Designing a minibinder for the putative pre-16S rRNA nuclease from Nitrospirales

Target sequence (possibly one domain of the protein): MKRALGLDHGEKRIGVSVSDELGLLAHPVDTYHRRSRADDVEYVKSLVHTYDIGTIAIGLPKHMNGDLGTSAKRVTRFIDALAAKLDVTIVAWDERLTTVMATRILQETTRSRKKRTKVVDQVASVLILQSYLDSIREPNRNEVDDG

Starting binder: MSEAKRRLRILLERLLIRLRREKDDEEGQFFIKVQLDAILSNYGYSDEEIEKVIKAVEEKGLEEVIIELIEALQ

Modelled complex:
Amino acid sequence: MKRALGLDHGEKRIGVSVSDELGLLAHPVDTYHRRSRADDVEYVKSLVHTYDIGTIAIGLPKHMNGDLGTSAKRVTRFIDALAAKLDVTIVAWDERLTTVMATRILQETTRSRKKRTKVVDQVASVLILQSYLDSIREPNRNEVDDG
Amino acid sequence: MSEAKRRLRILLERLLIRLRREKDDEEGQFFIKVQLDAILSNYGYSDEEIEKVIKAVEEKGLEEVIIELIEALQ
């Protein structure tokens, strides 16, 4: 079974997570500091190879203050670049719920550490991927659904 | 029997296995806590219920709380 990759594509960094071999749980992998689009794509290509990735779930920012068009355009362009270079399924995932959960968790668990922006990116990518994984397990066409 | 309830129990059991592998890894345990929060939210726990779970984790630890959650689903 091919694994899934979670990406939180921010302005300066990309948070990265990967599913376990059973496709049930996400875990953090890396926080990548963005470079050129070509370099960033090659980085993701290396992850696809290393983890045998079949699907990329990438966060698509919505309902951001005045920046929705800019942030969404940045992510959309990156998705297009990935699709041009990779033979994987790419799913744009709604970030609204993951951003709320990440904020709450970080407020409760990092009270004495103000400069953990790397941790925030990793949390966001894990939440994106976990939400995607939970959503696809509902319809399983290989199981008998009759009671 | 609820398919959502069965899936939640399986996810919690896998999370417990990961926790036991990462018992001495504080960063790993933090991300397990993040995943627990997300899973409970995705399976319909209210913010108030999740806050109680997280508080219980602080008092008696991730392993004990996950076990209690699994038992509550049986």
């Amino acid at each position: 079974m091919k694994r899934a990759l979670g990406l939180d594509h921010g302005e300066k960094r990309i948070g990265v997570s990967v599913s376990d071999e059973l496709g049930l749980l996400a875990h953090p992998v890396d926080t990548y500091h963005r470079r050129s689009r070509a370099d960033d794509v090659e980085y993701v290509k290396s992850l696809v190879h290393t983890y045998d990735i079949g699907t990329i779930a990438i966060g698509l920012p919505k309902h951001m203050n005045g920046d929705l068009g800019t942030s969404a355009k940045r992510v959309t362009r990156f998705i297009d670049a990935l699709a041009a270079k990779l033979d994987v399924t790419i799913v744009a995932w709604d970030e609204r719920l993951t951003t709320v959960m990440a904020t709450r968790i970080l407020q409760e668990t990092t009270r004495s550490r103000k400069k953990r922006t790397k941790v925030v990116d990793q949390v966001a990518s894990v939440l994106i991927l976990q939400s995607y994984l939970d959503s696809i397990r509902e319809p399983n066409r290989n199981e008998v659904d009759d009671g | 029997m609820s398919e959502a309830k069965r899936r939640l129990r399986i996810l919690l059991e896998r999370l417990l296995i990961r926790l036991r592998r990462e018992k001495d890894d504080e960063e790993g345990q933090f991300f397990i806590k993040v995943q627990l929060d997300a899973i409970l939210s995705n399976y319909g726990y209210s913010d108030e219920e999740i806050e109680k779970v997280i508080k219980a984790v602080e008092e008696k630890g991730l392993e004990e709380v996950i076990i209690e959650l699994i038992e509550a689903l049986q």

All structures and binding outcomes here are computed predictions, and none has experimental support.

1. A4->R in the binder was expected to leave affinity for the target about intact. Position 4, near the start of helix 1, made no lasting contact as either alanine or arginine, so the added charge had no evident partner. Elsewhere, binder F30 lost its contact with target T109. The starting design remained the running best.

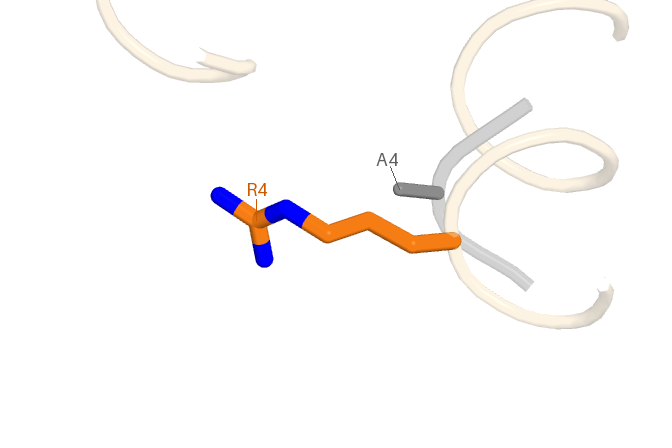
A4->R, with no target residue near enough to draw; close-ups show the old side chain in gray, the new one in orange and target residues in blue. Throughout, dashed lines are the polar contacts of just the one model drawn; the text follows the consensus of the predictions, so the two can differ.

2. For I32->R + A38->Q, the prediction was impaired binding. Both sites are in helix 2, where I32 had made no steady contact and A38 had rested against target Q130. The new design could not be placed reliably on the target, leaving no contacts to explain the decline or assign it to either change. Neither was kept.

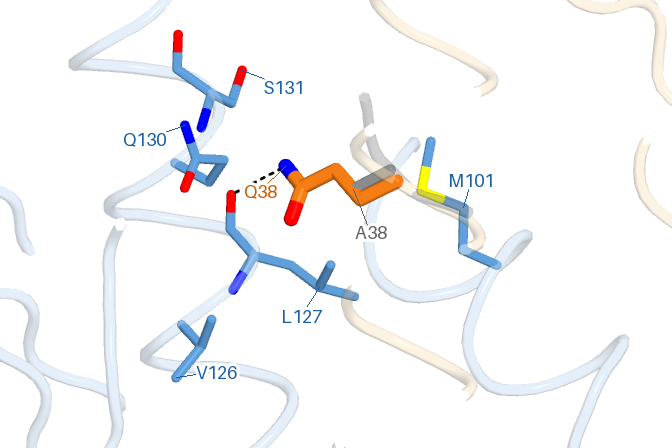
A38->Q beside target M101, V126, L127, Q130 and S131.

3. With R14->K + I39->K, the binder was predicted to bind far less readily. R14 in helix 1 had lain against target L24, and I39 in helix 2 against target Q130. No trustworthy bound arrangement emerged for the lysines. Burying a charge in place of isoleucine could be costly, but the two changes were not separated, and both were dropped.

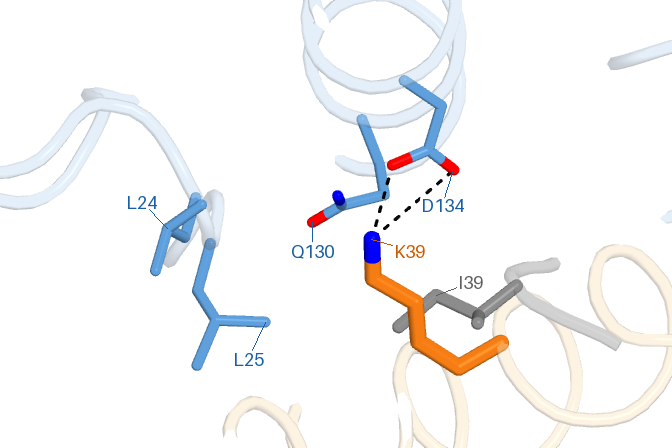
I39->K with target L24, L25, Q130 and D134.

4. The R7->M variant probably bound about equally well, going by the model. In helix 1, arginine had only grazed target R137 and E138, and methionine only grazed L24 and R137. Trading one marginal contact for another apparently mattered little, even with a new salt bridge between binder D47 and target R104. The starting design stayed the running best.

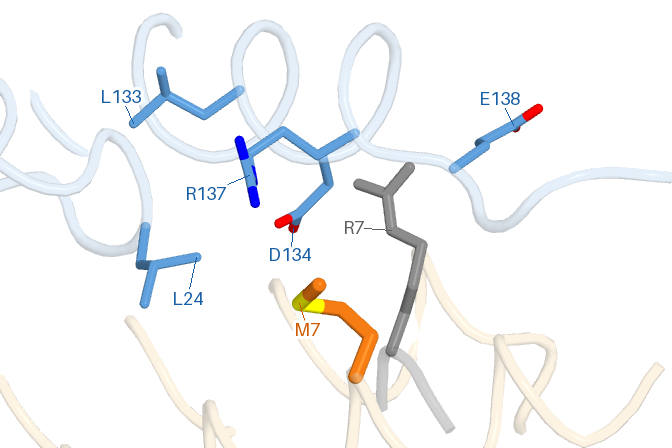
R7->M near target L24, L133, D134, R137 and E138.

5. F31->I + E58->K was expected to raise affinity. In helix 2, isoleucine kept the phenylalanine's nonpolar contacts with target P28, V123 and V126 while giving up Q122. In helix 3, E58 had brushed target E108, a like charge, whereas lysine formed a salt bridge with it. Binder I10 also gained contact with target L24, and binder E27 with target V119. The charge reversal is an appealing explanation, though the smaller hydrophobe may have contributed too. This design became the running best.

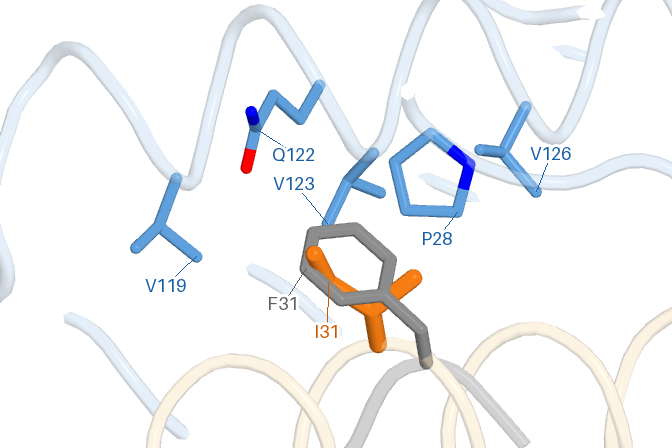
F31->I among target P28, V119, Q122, V123 and V126.

6. For L11->V + E26->P, the model indicated improved binding. Leucine in helix 1 had touched target L24 and L25, while the shorter valine touched only L24. Position 26 had no stable target contact before or after. Proline can suit the start of a helix, here helix 2, and valine may have fitted more comfortably, but the contacts alone did not explain the gain. Both changes were carried forward.

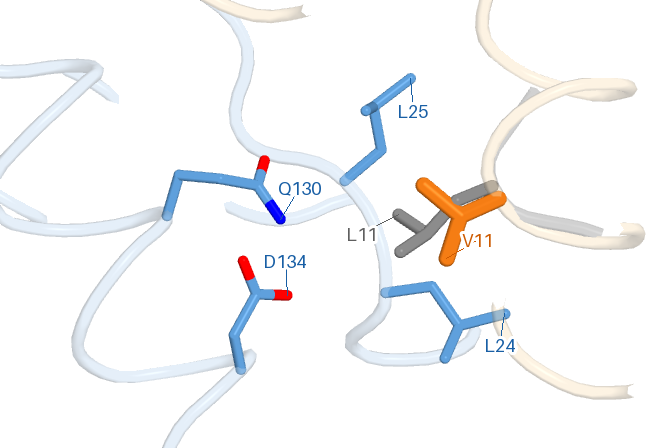
L11->V with target L24, L25, Q130 and D134.

7. Given L15->F + Q35->L, the binder bound far less readily in the prediction. L15 in helix 1 had sat against target L25. Q35 in helix 2 had hydrogen-bonded to the target's A26 backbone and to Q130, while leaning on V126. Leucine cannot make those side-chain hydrogen bonds, and phenylalanine might crowd L25, but without a dependable model of the complex both ideas remained inferences. The pair was discarded.

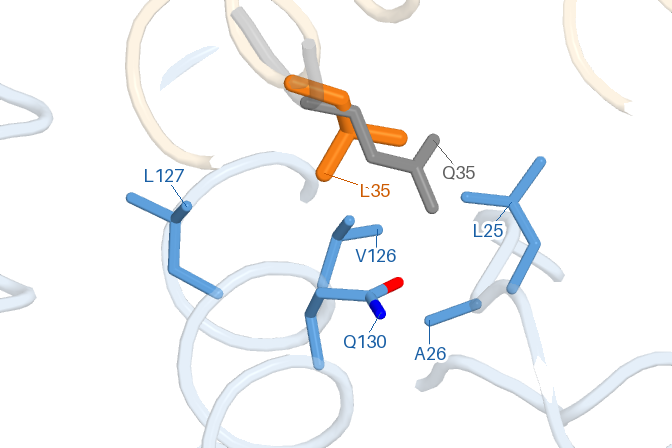
Q35->L near target L25, A26, V126, L127 and Q130.

8. The R7->E + Y43->E variant was modelled as a much weaker binder. R7 had touched target L24 and R137, close to the latter's positive charge, and Y43 in helix 2 had rested on target D134. Both glutamates found salt bridges, E7 with target R141 and E43 with target R137, but the old contacts disappeared, as did that of binder I10 with L24. Exposed charge pairs may have been poor compensation for the lost packing. The running best was unchanged.

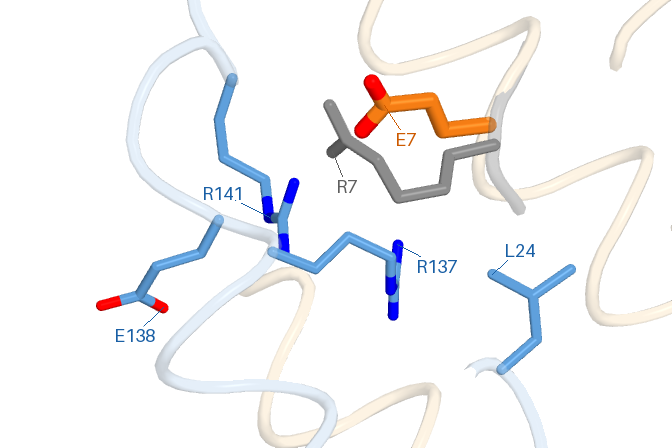
R7->E with target L24, R137, E138 and R141.

9. Q35->R + D37->V, both in helix 2, was expected to lower affinity sharply. Arginine retained the bond to the target's A26 backbone and the contact with V126, but lost the hydrogen bond to Q130. Valine exchanged the aspartate's salt bridge with target R104 for nonpolar contact with M101 and I105. In helix 1, I10 let go of target L24, and R18 of target A26 and H27. The longer side chain at 35 may have disturbed that neighborhood, though this design could not isolate the cause. It was set aside.

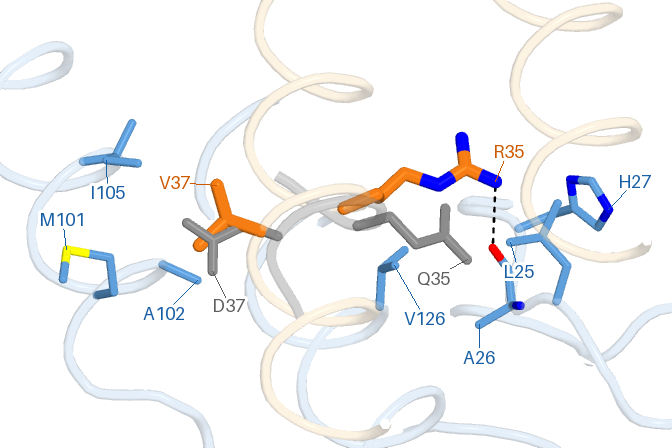
Q35->R + D37->V with target L25, A26, H27, M101, A102, I105 and V126.

10. The computed result for Q35->E + D47->E was severely impaired binding. Glutamate at 35 still touched target V126 but bonded to neither A26 nor Q130. It has nearly the shape of glutamine without the amide's hydrogen-bond donor, which suggests that the donor mattered. In helix 3, D47 had made no steady contact and E47 only skimmed target R104. Binder I10 again lost target L24, and neither change was kept.

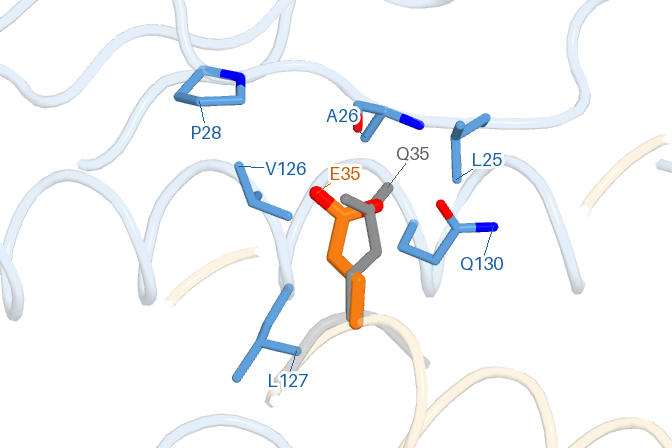
Q35->E beside target L25, A26, P28, V126, L127 and Q130.

11. With A38->Q alone, the binder was predicted to bind more readily. Alanine had scarcely reached target M101 and L127, whereas glutamine settled against L127, presumably filling space along helix 2 that a methyl group left open. The decline in design 2 may therefore have come from I32->R, although the surrounding sequence also differed. This became the running best.

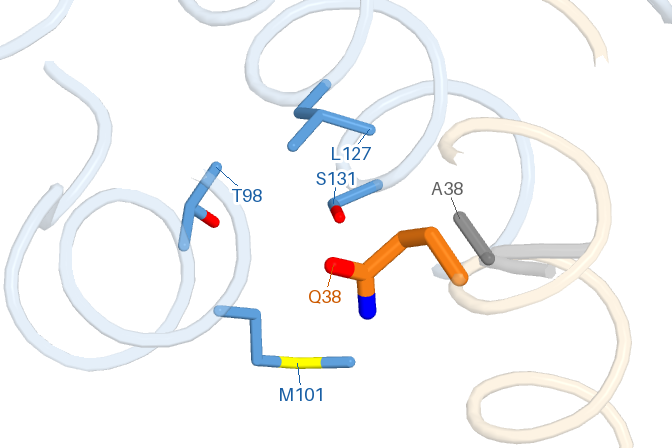
A38->Q with target T98, M101, L127 and S131.

12. The F30->L variant bound about as well as the running best, according to the prediction. The phenylalanine in helix 2 had spanned target I105, T109, V119 and V123, while leucine kept only V119. The contacts did not explain why so much could be given up at so little cost. F30 was retained.

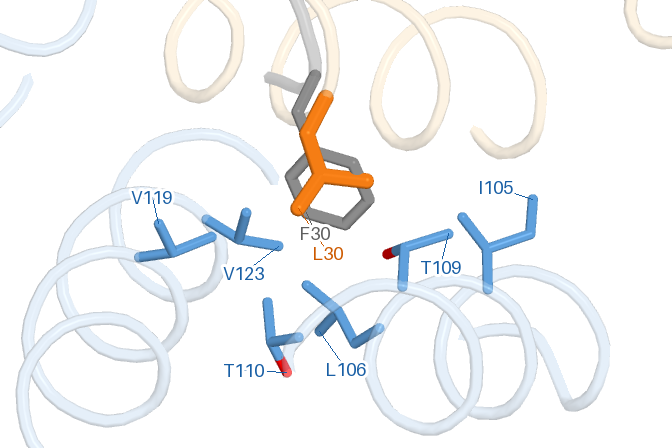
F30->L among target I105, L106, T109, T110, V119 and V123.

13. Q35->N + N42->G, both in helix 2, was expected to reduce affinity greatly. The shorter amide at 35 still bonded to the target's A26 backbone but no longer reached V126 or Q130. Glycine gave up the hydrogen bond and packing that N42 had made with target D134, and may also have loosened the helix. Binder Q38 gained contact with target Q130 and S131, while binder I10 lost L24. Either change could have done the damage, and both were rejected.

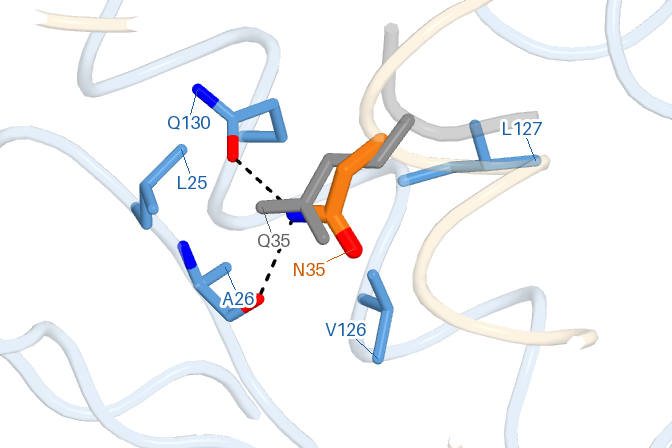
Q35->N near target L25, A26, V126, L127 and Q130.

14. For R14->H + D37->V, the model pointed to improved binding. Histidine in helix 1 surrendered the arginine's salt bridges with target D20 and E21, kept L22 and added L24. In helix 2, D37 had touched target I105, while valine also reached M101 and A102, a patch suited to a nonpolar side chain. Elsewhere, binder R7 gained a hydrogen bond to the target's G23 backbone, Q35 packed against target Q130, and Q38 reached target T99. Credit could not be divided, but V37's presence here made Q35->R the likelier problem in design 9. Both changes entered the running best.

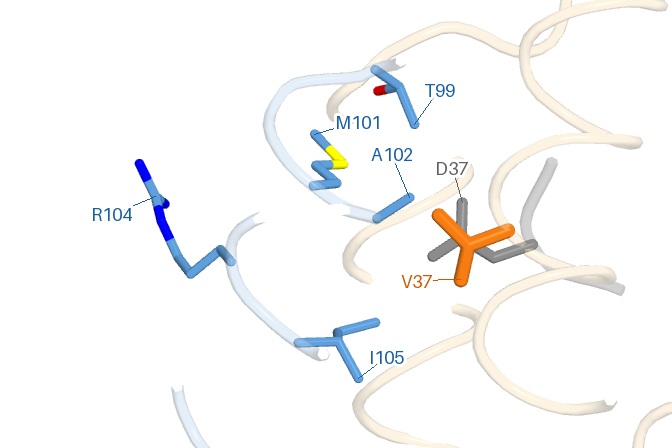
D37->V with target T99, M101, A102, R104 and I105.

15. After N42->H, the binder was predicted to bind less readily. Asparagine in helix 2 had nestled against target S131 and D134, hydrogen-bonding to both. Histidine lost S131 and bonded instead to the D134 backbone and to E138. The binder also lost the R7 bond to target G23, the Q38 contact with target T99 and the Y43 contact with target D134, suggesting that the ring shifted the fit. N42 stayed.

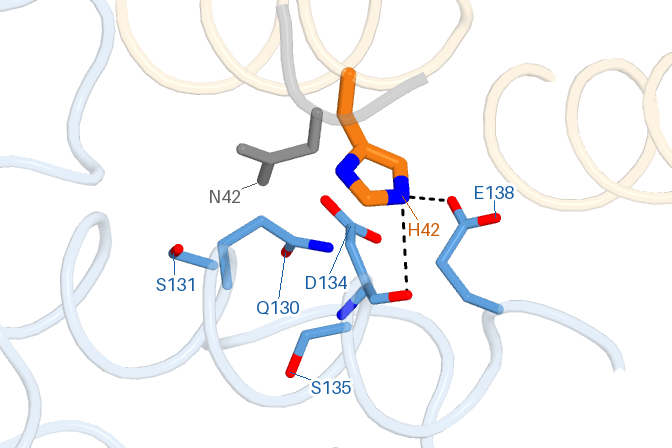
N42->H beside target Q130, S131, D134, S135 and E138.

16. The V11->L variant probably bound worse, judging by the model. Both residues touched target L24, so restoring leucine to helix 1 added no partner at that position. Binder R7 picked up target E138 but lost its bond to the G23 backbone, perhaps because the extra bulk nudged the helix. This supported a role for valine in the gain of design 6, and V11 was kept.

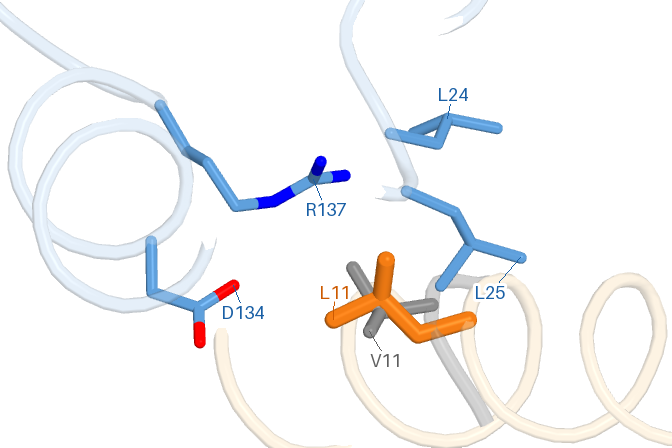
V11->L with target L24, L25, D134 and R137.

The best design overall was design 14, carrying L11->V + R14->H + E26->P + F31->I + D37->V + A38->Q + E58->K. It was predicted to bind far better than the starting binder, with a confidently modelled interface.

Final binder: MSEAKRRLRIVLEHLLIRLRREKDDPEGQFIIKVQLVQILSNYGYSDEEIEKVIKAVKEKGLEEVIIELIEALQ

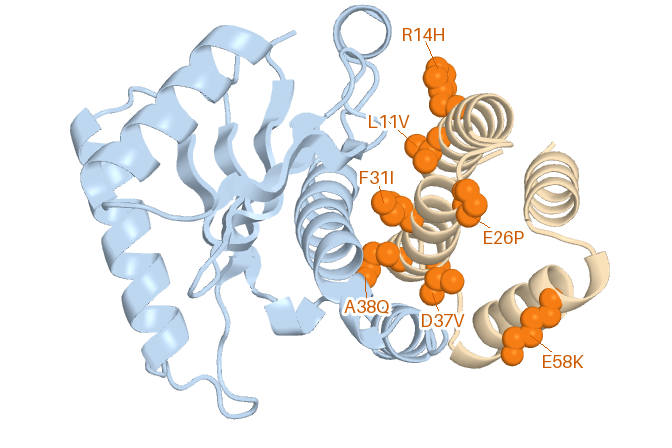
The whole final complex, with the target in pale blue, the binder in pale orange and side chains that differ from the start as orange spheres.

For this target, the predictions favor a largely nonpolar face on binder helix 2. F30, I31, V34 and V37 covered target P28, M101, A102, I105, V119, V123, V126 and L127, and I50 and I54 in helix 3 added cover around M101. Compact hydrophobes suited 31 and 37, although each arrived with another change, and leucine was tolerated at 30.

They also favor neutral amides along that helix. Binder Q35 linked the target's A26 backbone with Q130, Q38 reached T99 and L127, and N42 bonded to S131 and D134. Every design replacing Q35 fared far worse, though each carried a second change. Next to these, I39 on target Q130 and Y43 on target D134 look worth keeping.

On helix 1, the predictions favor modest side chains against the target's L22 to L25 loop, with valine at 11, histidine at 14 and leucine at 15, flanked by R7 and R18 bonding to the target backbone. They argue against extra bulk at 11 or 42 and against giving up close packing or the Q35 hydrogen bonds. New salt bridges were no guarantee of better predicted binding, and even the one from K58 was absent from the final interface.